# Shaping a minibinder against DNA polymerase III subunit chi

The target is the chi subunit of DNA polymerase III from Gammaproteobacteria: MTQVDFYVLQENGSLTAHAAVGRIAEKALSRGHQIFVQVKDEAAAIALHDSLWTFREASFLPHAIAGTDDGEPLVIGWDEPPVEQDDVLINTTGAVPGHFARFGRLAEIVAPDAATLEASREAWRFYRDRGYPLAKHDLS

The starting binder has 87 residues: MNERQKKLFIALLKSFAKYFRRKKGKVTVSVDQLLKSIDLGVKAGFYSKEFFAIFKEIVEKKNVKELDAKSFDKALKEFEKELEKLQ

Modelled complex:
């Protein structure tokens, strides 16, 4: 059953959403996981791809945009994840991803703006009401 | 996990070369920053210390402060050649 973890960013904190993705992905990779990062569109994928090569929060991780990947342990996409991706899903979109239950682990990245917080409360209720294991982490 | 660390190191170099090639033109990376960033990954247990030492020596022998996409790709090819000697 998918384990769901919410990572809540602070409004006045120094940790960006991209840096949070990097930290979560690094921890998952250190445990031997394959990671898919769900973003909302192509522009978001390009921005995150660049960020992960230019911002160093911990380590220089191999990663690629879906469709250009060739064995990278971290793949970024905005469409339905390829069927072979079933390990760790990092969601940045604010909406419940339609294929999340295929994954062993789901990380929900929660930005501090009002619209994202509202969407995230709705997603939390969705997972809770269906009996998924849930945890919340405040990131700084 | 030594084999995973070797696989991840190769994936790192190939993935960065692919990204770097797409950034065309005037983009360079500091040798010092590149090697420090990779070393952090070695210390975190992601990358083979042995493979990093090989790559580091290749890059340091070039005696330059920065690499562009072309010179990084040459370093990667030299690294791959060195790996063939180990097999």

The site on the target includes aromatic W53, F55 and F60, nonpolar L29, L61 and P62, and acidic E26, D50 and E72. The binder meets it with two helices and adjoining loops. None of these binders has been made or assayed, and every structure and outcome is computed. Each round is compared with the parent sequence, the best design up to that point.

## Helix 1 and the aromatic patch

Round 1. The binder's L12, in helix 1, rests on target W53, F60 and P62. What happens with L12A?

Result: The modelled interface deteriorates. Alanine keeps F60 and P62 but loses W53. Other binder residues pick up contacts with target F55 and F60, apparently too little to replace the leucine.

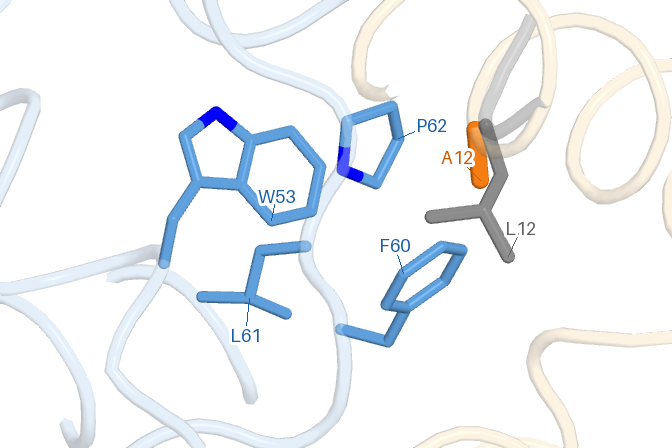
L12A beside target W53, F60 and P62, with the old side chain gray, the new one orange and target residues blue. The close-ups each come from a single predicted structure, whose polar contacts are dashed; some don't hold up in repeat predictions, and the text doesn't count them.

Round 2. Binder Y19 hydrogen-bonds to target D50 and lies against H49 and W53. In a binder loop, Y47 bonds to the target's F60 backbone and touches P62, while L40 in helix 2 has no stable partner. How do L12M, Y19F, L40V and Y47W fare together?

Result: Predicted binding is much weaker. The binder shifts, M12 loses target P62, and the hydrogen bonds from positions 19 and 47 vanish. Removing both tyrosine hydroxyls may matter, but no change is isolated.

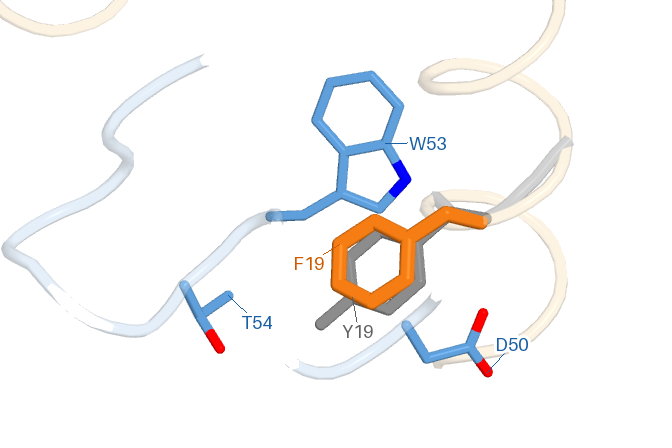
Y19F near target D50 and W53, with the old binder laid onto the new pose.

## Helix 2 and the following loop

Round 3. The binder's loop residue F46 covers target E26, L29, S30, S59 and L61. What does F46L do?

Result: It comes out ahead in the prediction and enters the parent sequence. Leucine keeps only E26, L29 and S30, but binder R4 now bonds to the target's S30 backbone, L12 reaches target L61, and L40 reaches target S59. The smaller side chain may let its neighbors settle closer.

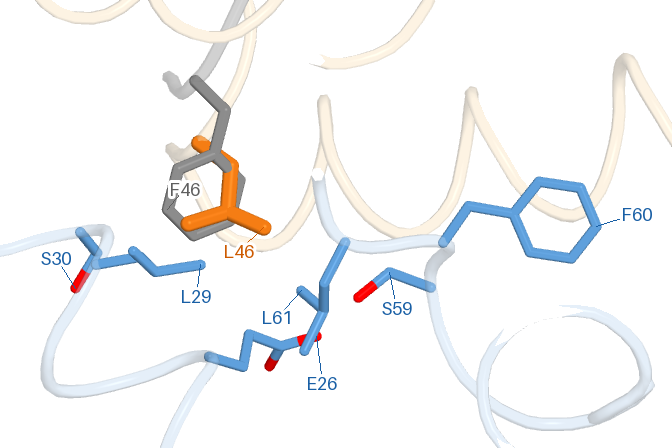
F46L among target E26, L29, S30, S59 and L61.

Round 4. Binder K36, in helix 2, makes no lasting contact. Does reversing its charge with K36E matter?

Result: The score is essentially unchanged. Glutamate finds no partner either, which probably explains the indifference.

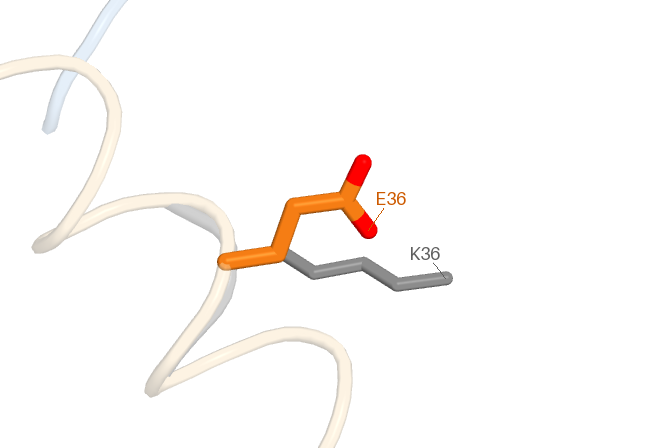
K36E, with no target residue close enough to be drawn.

## The middle of helix 1

Round 5. Binder L12 now touches target W53, F60, L61 and P62. What follows from L12Y?

Result: The calculation strongly disfavors it. Tyrosine loses L61 and P62, and binder S15 loses its hydrogen bond to the target's H63 backbone. The rigid ring likely pushes the helix out of place.

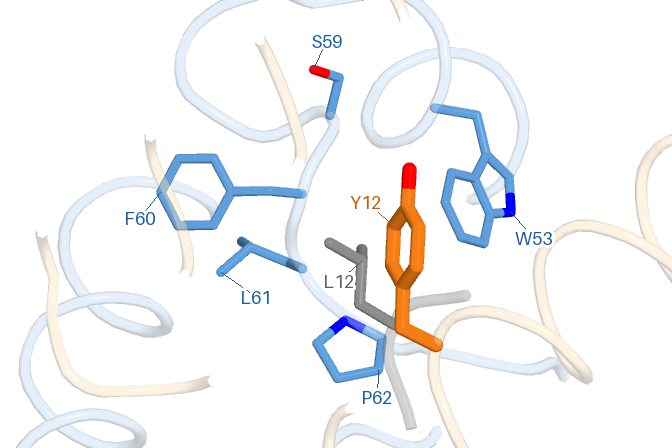
L12Y against target W53, F60, L61 and P62.

Round 6. Besides that bond to H63, binder S15 touches target W53 and P62. How does S15H compare?

Result: It is far inferior by the score. Histidine keeps those contacts and adds another bond to H63, yet binder L12 loses target W53, L61 and P62. A local gain seems to cost the packing one helical turn away.

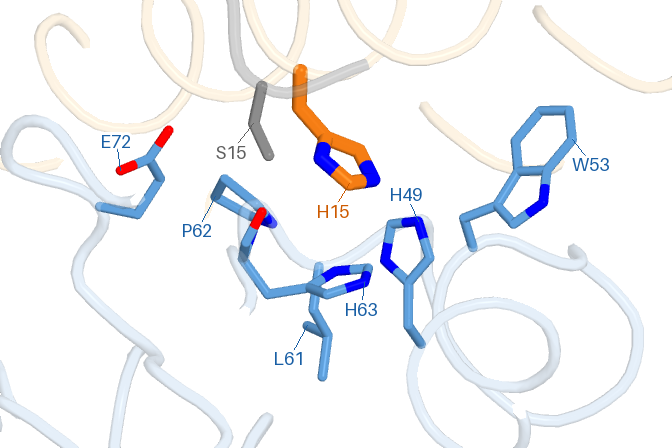
S15H near target W53, P62, H63 and E72.

## The rim and its neighbors

Round 7. Binder A44, in helix 2, touches the target's acidic E26. What does A44K bring?

Result: The prediction stays level. Lysine forms a salt bridge with E26, while binder S15 loses its bond to target H63. These may offset each other, and exposed salt bridges often add little because water competes for the charges.

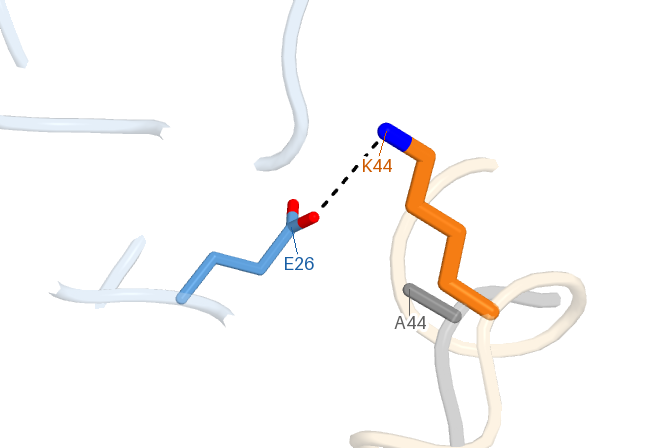
A44K beside target E26.

Round 8. Early in helix 1, binder R4 bonds to the target's S30 backbone and touches G32. What about R4E?

Result: Predicted binding hardly moves. Glutamate holds neither contact, suggesting that they contribute little.

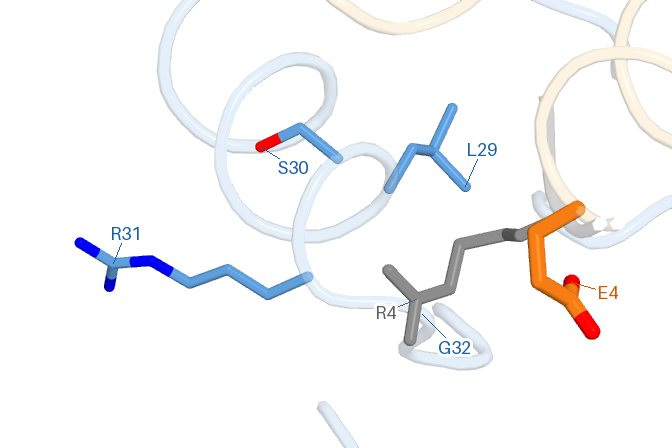
R4E near target S30 and G32.

Round 9. Binder A11 touches target P62, L46 meets target E26, L29 and S30, and R4 and L12 sit as before. What comes of R4Y, A11W, L12W and L46N?

Result: The modelled interface deteriorates sharply. Y4 and W11 gain backbone bonds to target L29 and G71, respectively, but W12 loses L61 and N46 only grazes the surface. Binder F16 and L34 leave target F60, and Y19 loses its bond to target D50. Crowding at the center is plausible, though the blame cannot be divided.

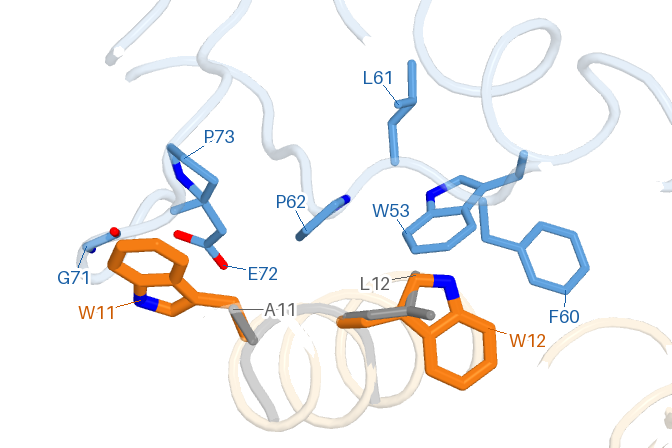
L12W and A11W near target W53, F60, P62, G71 and P73.

Round 10. In helix 2, binder S37 touches target F60, L40 touches A58 and S59, and G41 brushes S59. I10, in helix 1, has no partner. How do I10V, S37A, L40D and G41T perform?

Result: They tie with the parent sequence in the prediction. A37 keeps F60, V10 and D40 make no stable contact, and T41 only skims E26, S59 and F60. The packing at position 40 appears dispensable.

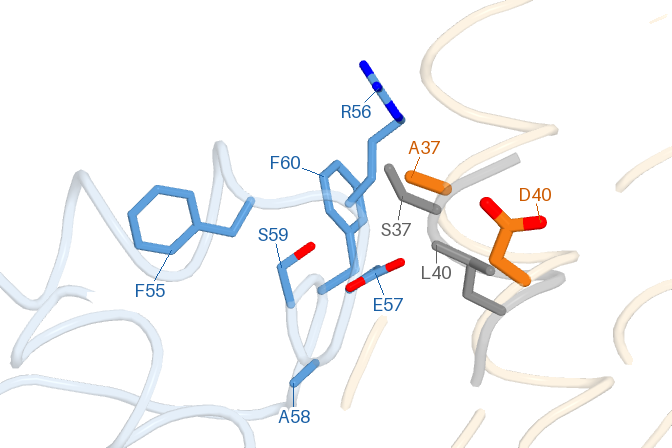
S37A and L40D near target A58, S59 and F60.

Round 11. Binder L8 lies on target P73, and F16 on W53 and F60. With R4 and L40 also in contact at the rim, what is the effect of R4N, L8F, F16M and L40F?

Result: The design falls far behind in the prediction. N4 only brushes target G32, F8 adds L29, and M16 and F40 keep their partners. However, binder A11 and S15 leave target P62, and Y19 loses its D50 bond. Helix 1 may be disturbed by the new ring at 8 or the missing one at 16.

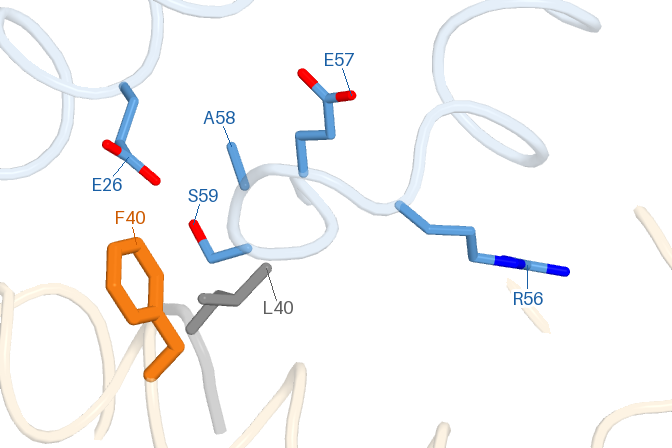
L40F near target A58 and S59.

Round 12. Binder A11 touches target P62 and L40 touches A58 and S59, while K36 and the loop residue E66 have no partners. Where do A11L, K36E, L40E and E66K lead?

Result: The calculation shows no real preference. L11 trades P62 for G71, and the new charged residues make no lasting contacts. These positions seem peripheral.

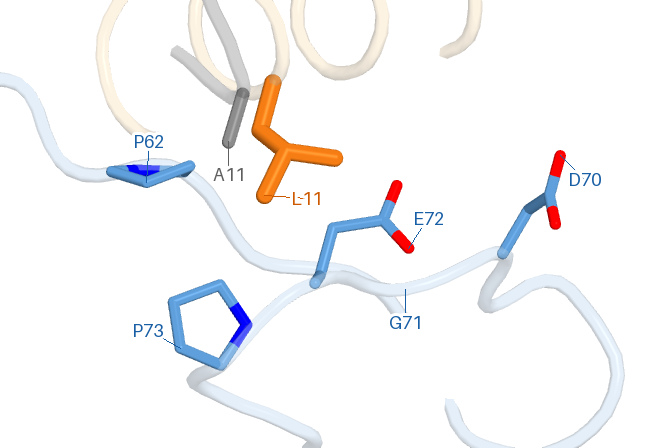
A11L near target P62 and G71.

Round 13. Binder A44 still lies against target E26. Does A44H make a difference?

Result: The score is about the same. Histidine hydrogen-bonds to E26, but as with lysine, a polar link from this position brings no evident benefit.

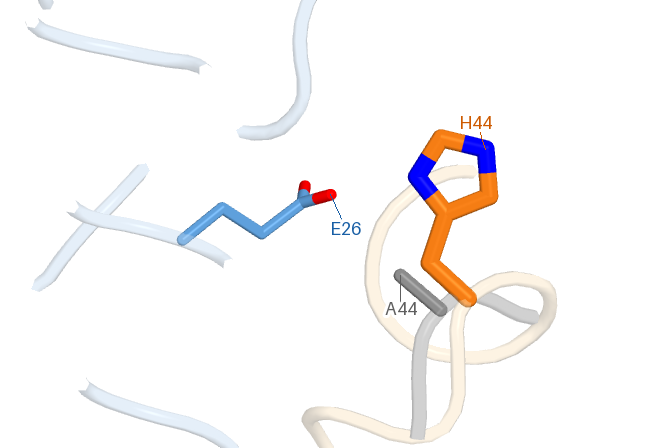
A44H beside target E26.

## Around target W53, F60 and P62

Round 14. Binder S15 sits against target W53 and P62 and bonds to the H63 backbone. What happens with the nonpolar S15M?

Result: Predicted binding is far weaker. Methionine touches W53, L61, P62 and H63 without the hydrogen bond, and binder L12 loses the same partners as in round 6. Since polar and nonpolar replacements both do this, size is the likely problem.

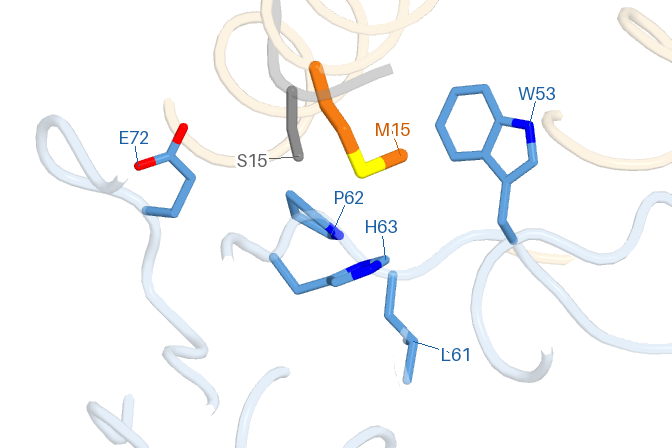
S15M among target W53, L61, P62 and H63.

Round 15. Binder L12 contacts target W53, F60, L61 and P62. How does L12F, a ring without tyrosine's hydroxyl, fare?

Result: It is heavily disfavored by the calculation. Only the L61 contact disappears, which hardly explains so large a drop. Taken with L12Y, it suggests that an aromatic ring fits poorly here.

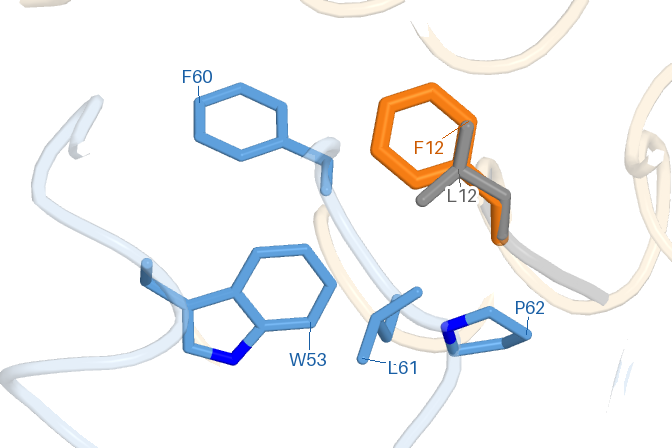
L12F against target W53, F60, L61 and P62.

Round 16. Binder L12 has those same partners, K36 has none, S37 touches target F60, and G41 brushes target S59. What do L12A, K36E, S37A and G41N do together?

Result: The modelled interface improves, and all four join the parent sequence. N41 hydrogen-bonds to target E26 and the backbones of A58 and F60. A37 meets target F55 and A58, A12 keeps F60 and P62, and E36 stays unpaired. Binder L13 reaches target F60, and S15 bonds to target E72.

Alone, L12A was disfavored on the starting binder, so its effect may depend on its surroundings, or the other changes may outweigh it. The asparagine network is an attractive explanation, but no round isolates it.

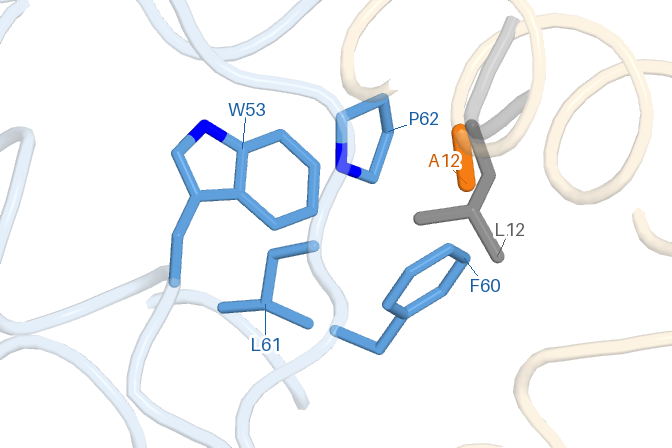
L12A near target W53, F60, L61 and P62.

## Along the target's A58 to P62 loop

Round 17. Binder L40 now touches only target A58. What does L40Y do?

Result: Predicted binding holds steady. Tyrosine likewise touches only A58, consistent with a tolerant edge position.

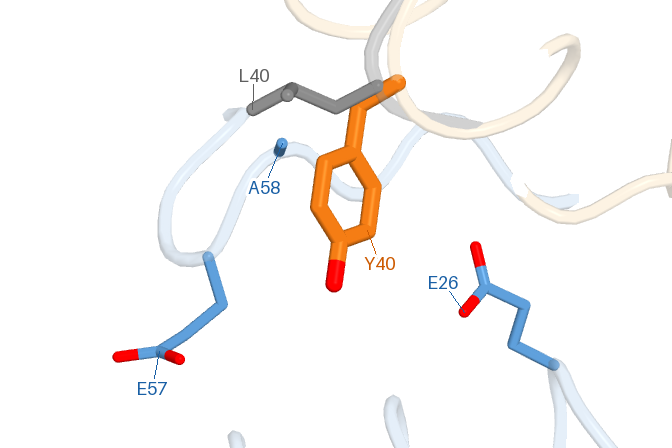
L40Y beside target A58.

Round 18. Binder Y19 bonds to target D50, Q33 grazes F55, L34 rests on F55 and F60, and N41 links E26, A58 and F60. What about Y19I, Q33D, L34F and N41H?

Result: This design is greatly inferior by the score. I19 loses D50, F34 loses F55, and D33 still only grazes it. H41 keeps the E26 bond but neither backbone bond. The lost hydrogen bonds probably contribute, though their shares are unknown.

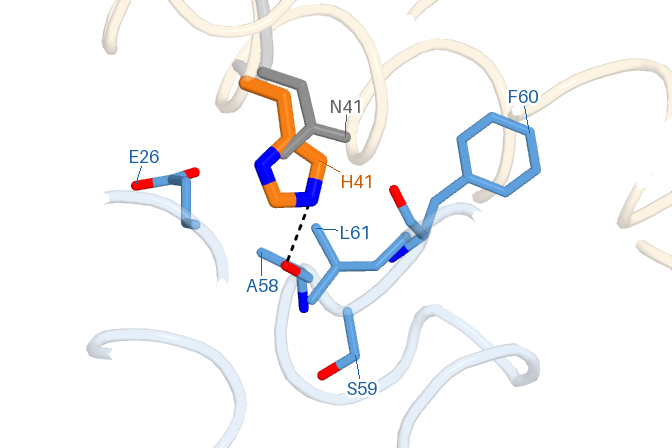
N41H near target E26, A58, F60 and L61.

Round 19. Binder Y47 lies against target F60 and bonds to its backbone. What follows from Y47D?

Result: The modelled interface deteriorates badly. Aspartate makes no stable contact, and binder N41 loses its bonds to target E26 and A58. Tyrosine probably both anchors the loop and supports that network, which a short, charged side chain cannot do.

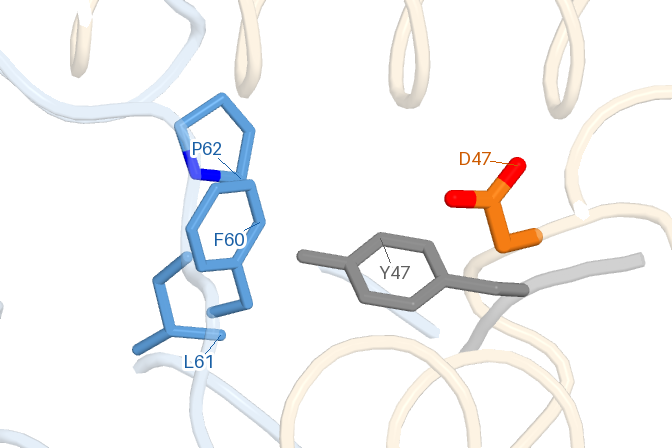
Y47D near target F60, L61 and P62.

## What the target wants

The best design comes from round 16 and carries L12A, K36E, S37A, G41N and F46L. It is far superior to the start by the score, with a confidently predicted interface.

Its sequence is: MNERQKKLFIAALKSFAKYFRRKKGKVTVSVDQLLEAIDLNVKAGLYSKEFFAIFKEIVEKKNVKELDAKSFDKALKEFEKELEKLQ

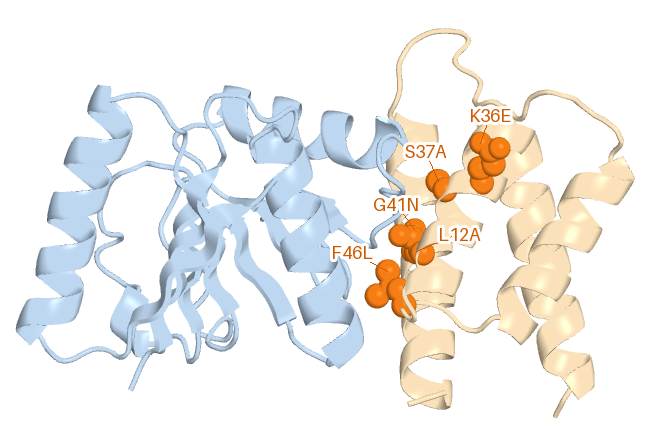
The whole final complex, with the target pale blue, the binder pale orange and side chains that differ from the start as orange spheres.

The predictions favor a close nonpolar fit around target W53, F55 and F60, supplied by binder A12, L13, F16, L34, A37 and I38. Position 12 suits leucine or, with the accompanying changes of round 16, alanine. Position 15 suits a small serine, and 46 prefers leucine to phenylalanine.

Around this core, the favored design places hydrogen bonds from binder Y47 to the target's F60 backbone, N41 to E26 and the A58 and F60 backbones, and Y19 to D50. Only Y47 among these is changed alone, so its support is the most direct. Binder K18 and K23 form salt bridges with target E72 and D50, respectively, but are never varied.

Binder positions 4, 36, 40 and 44 appear tolerant and offer little predicted gain alone. The calculations argue against aromatic rings at 12, bulky side chains at 15, and aspartate at 47.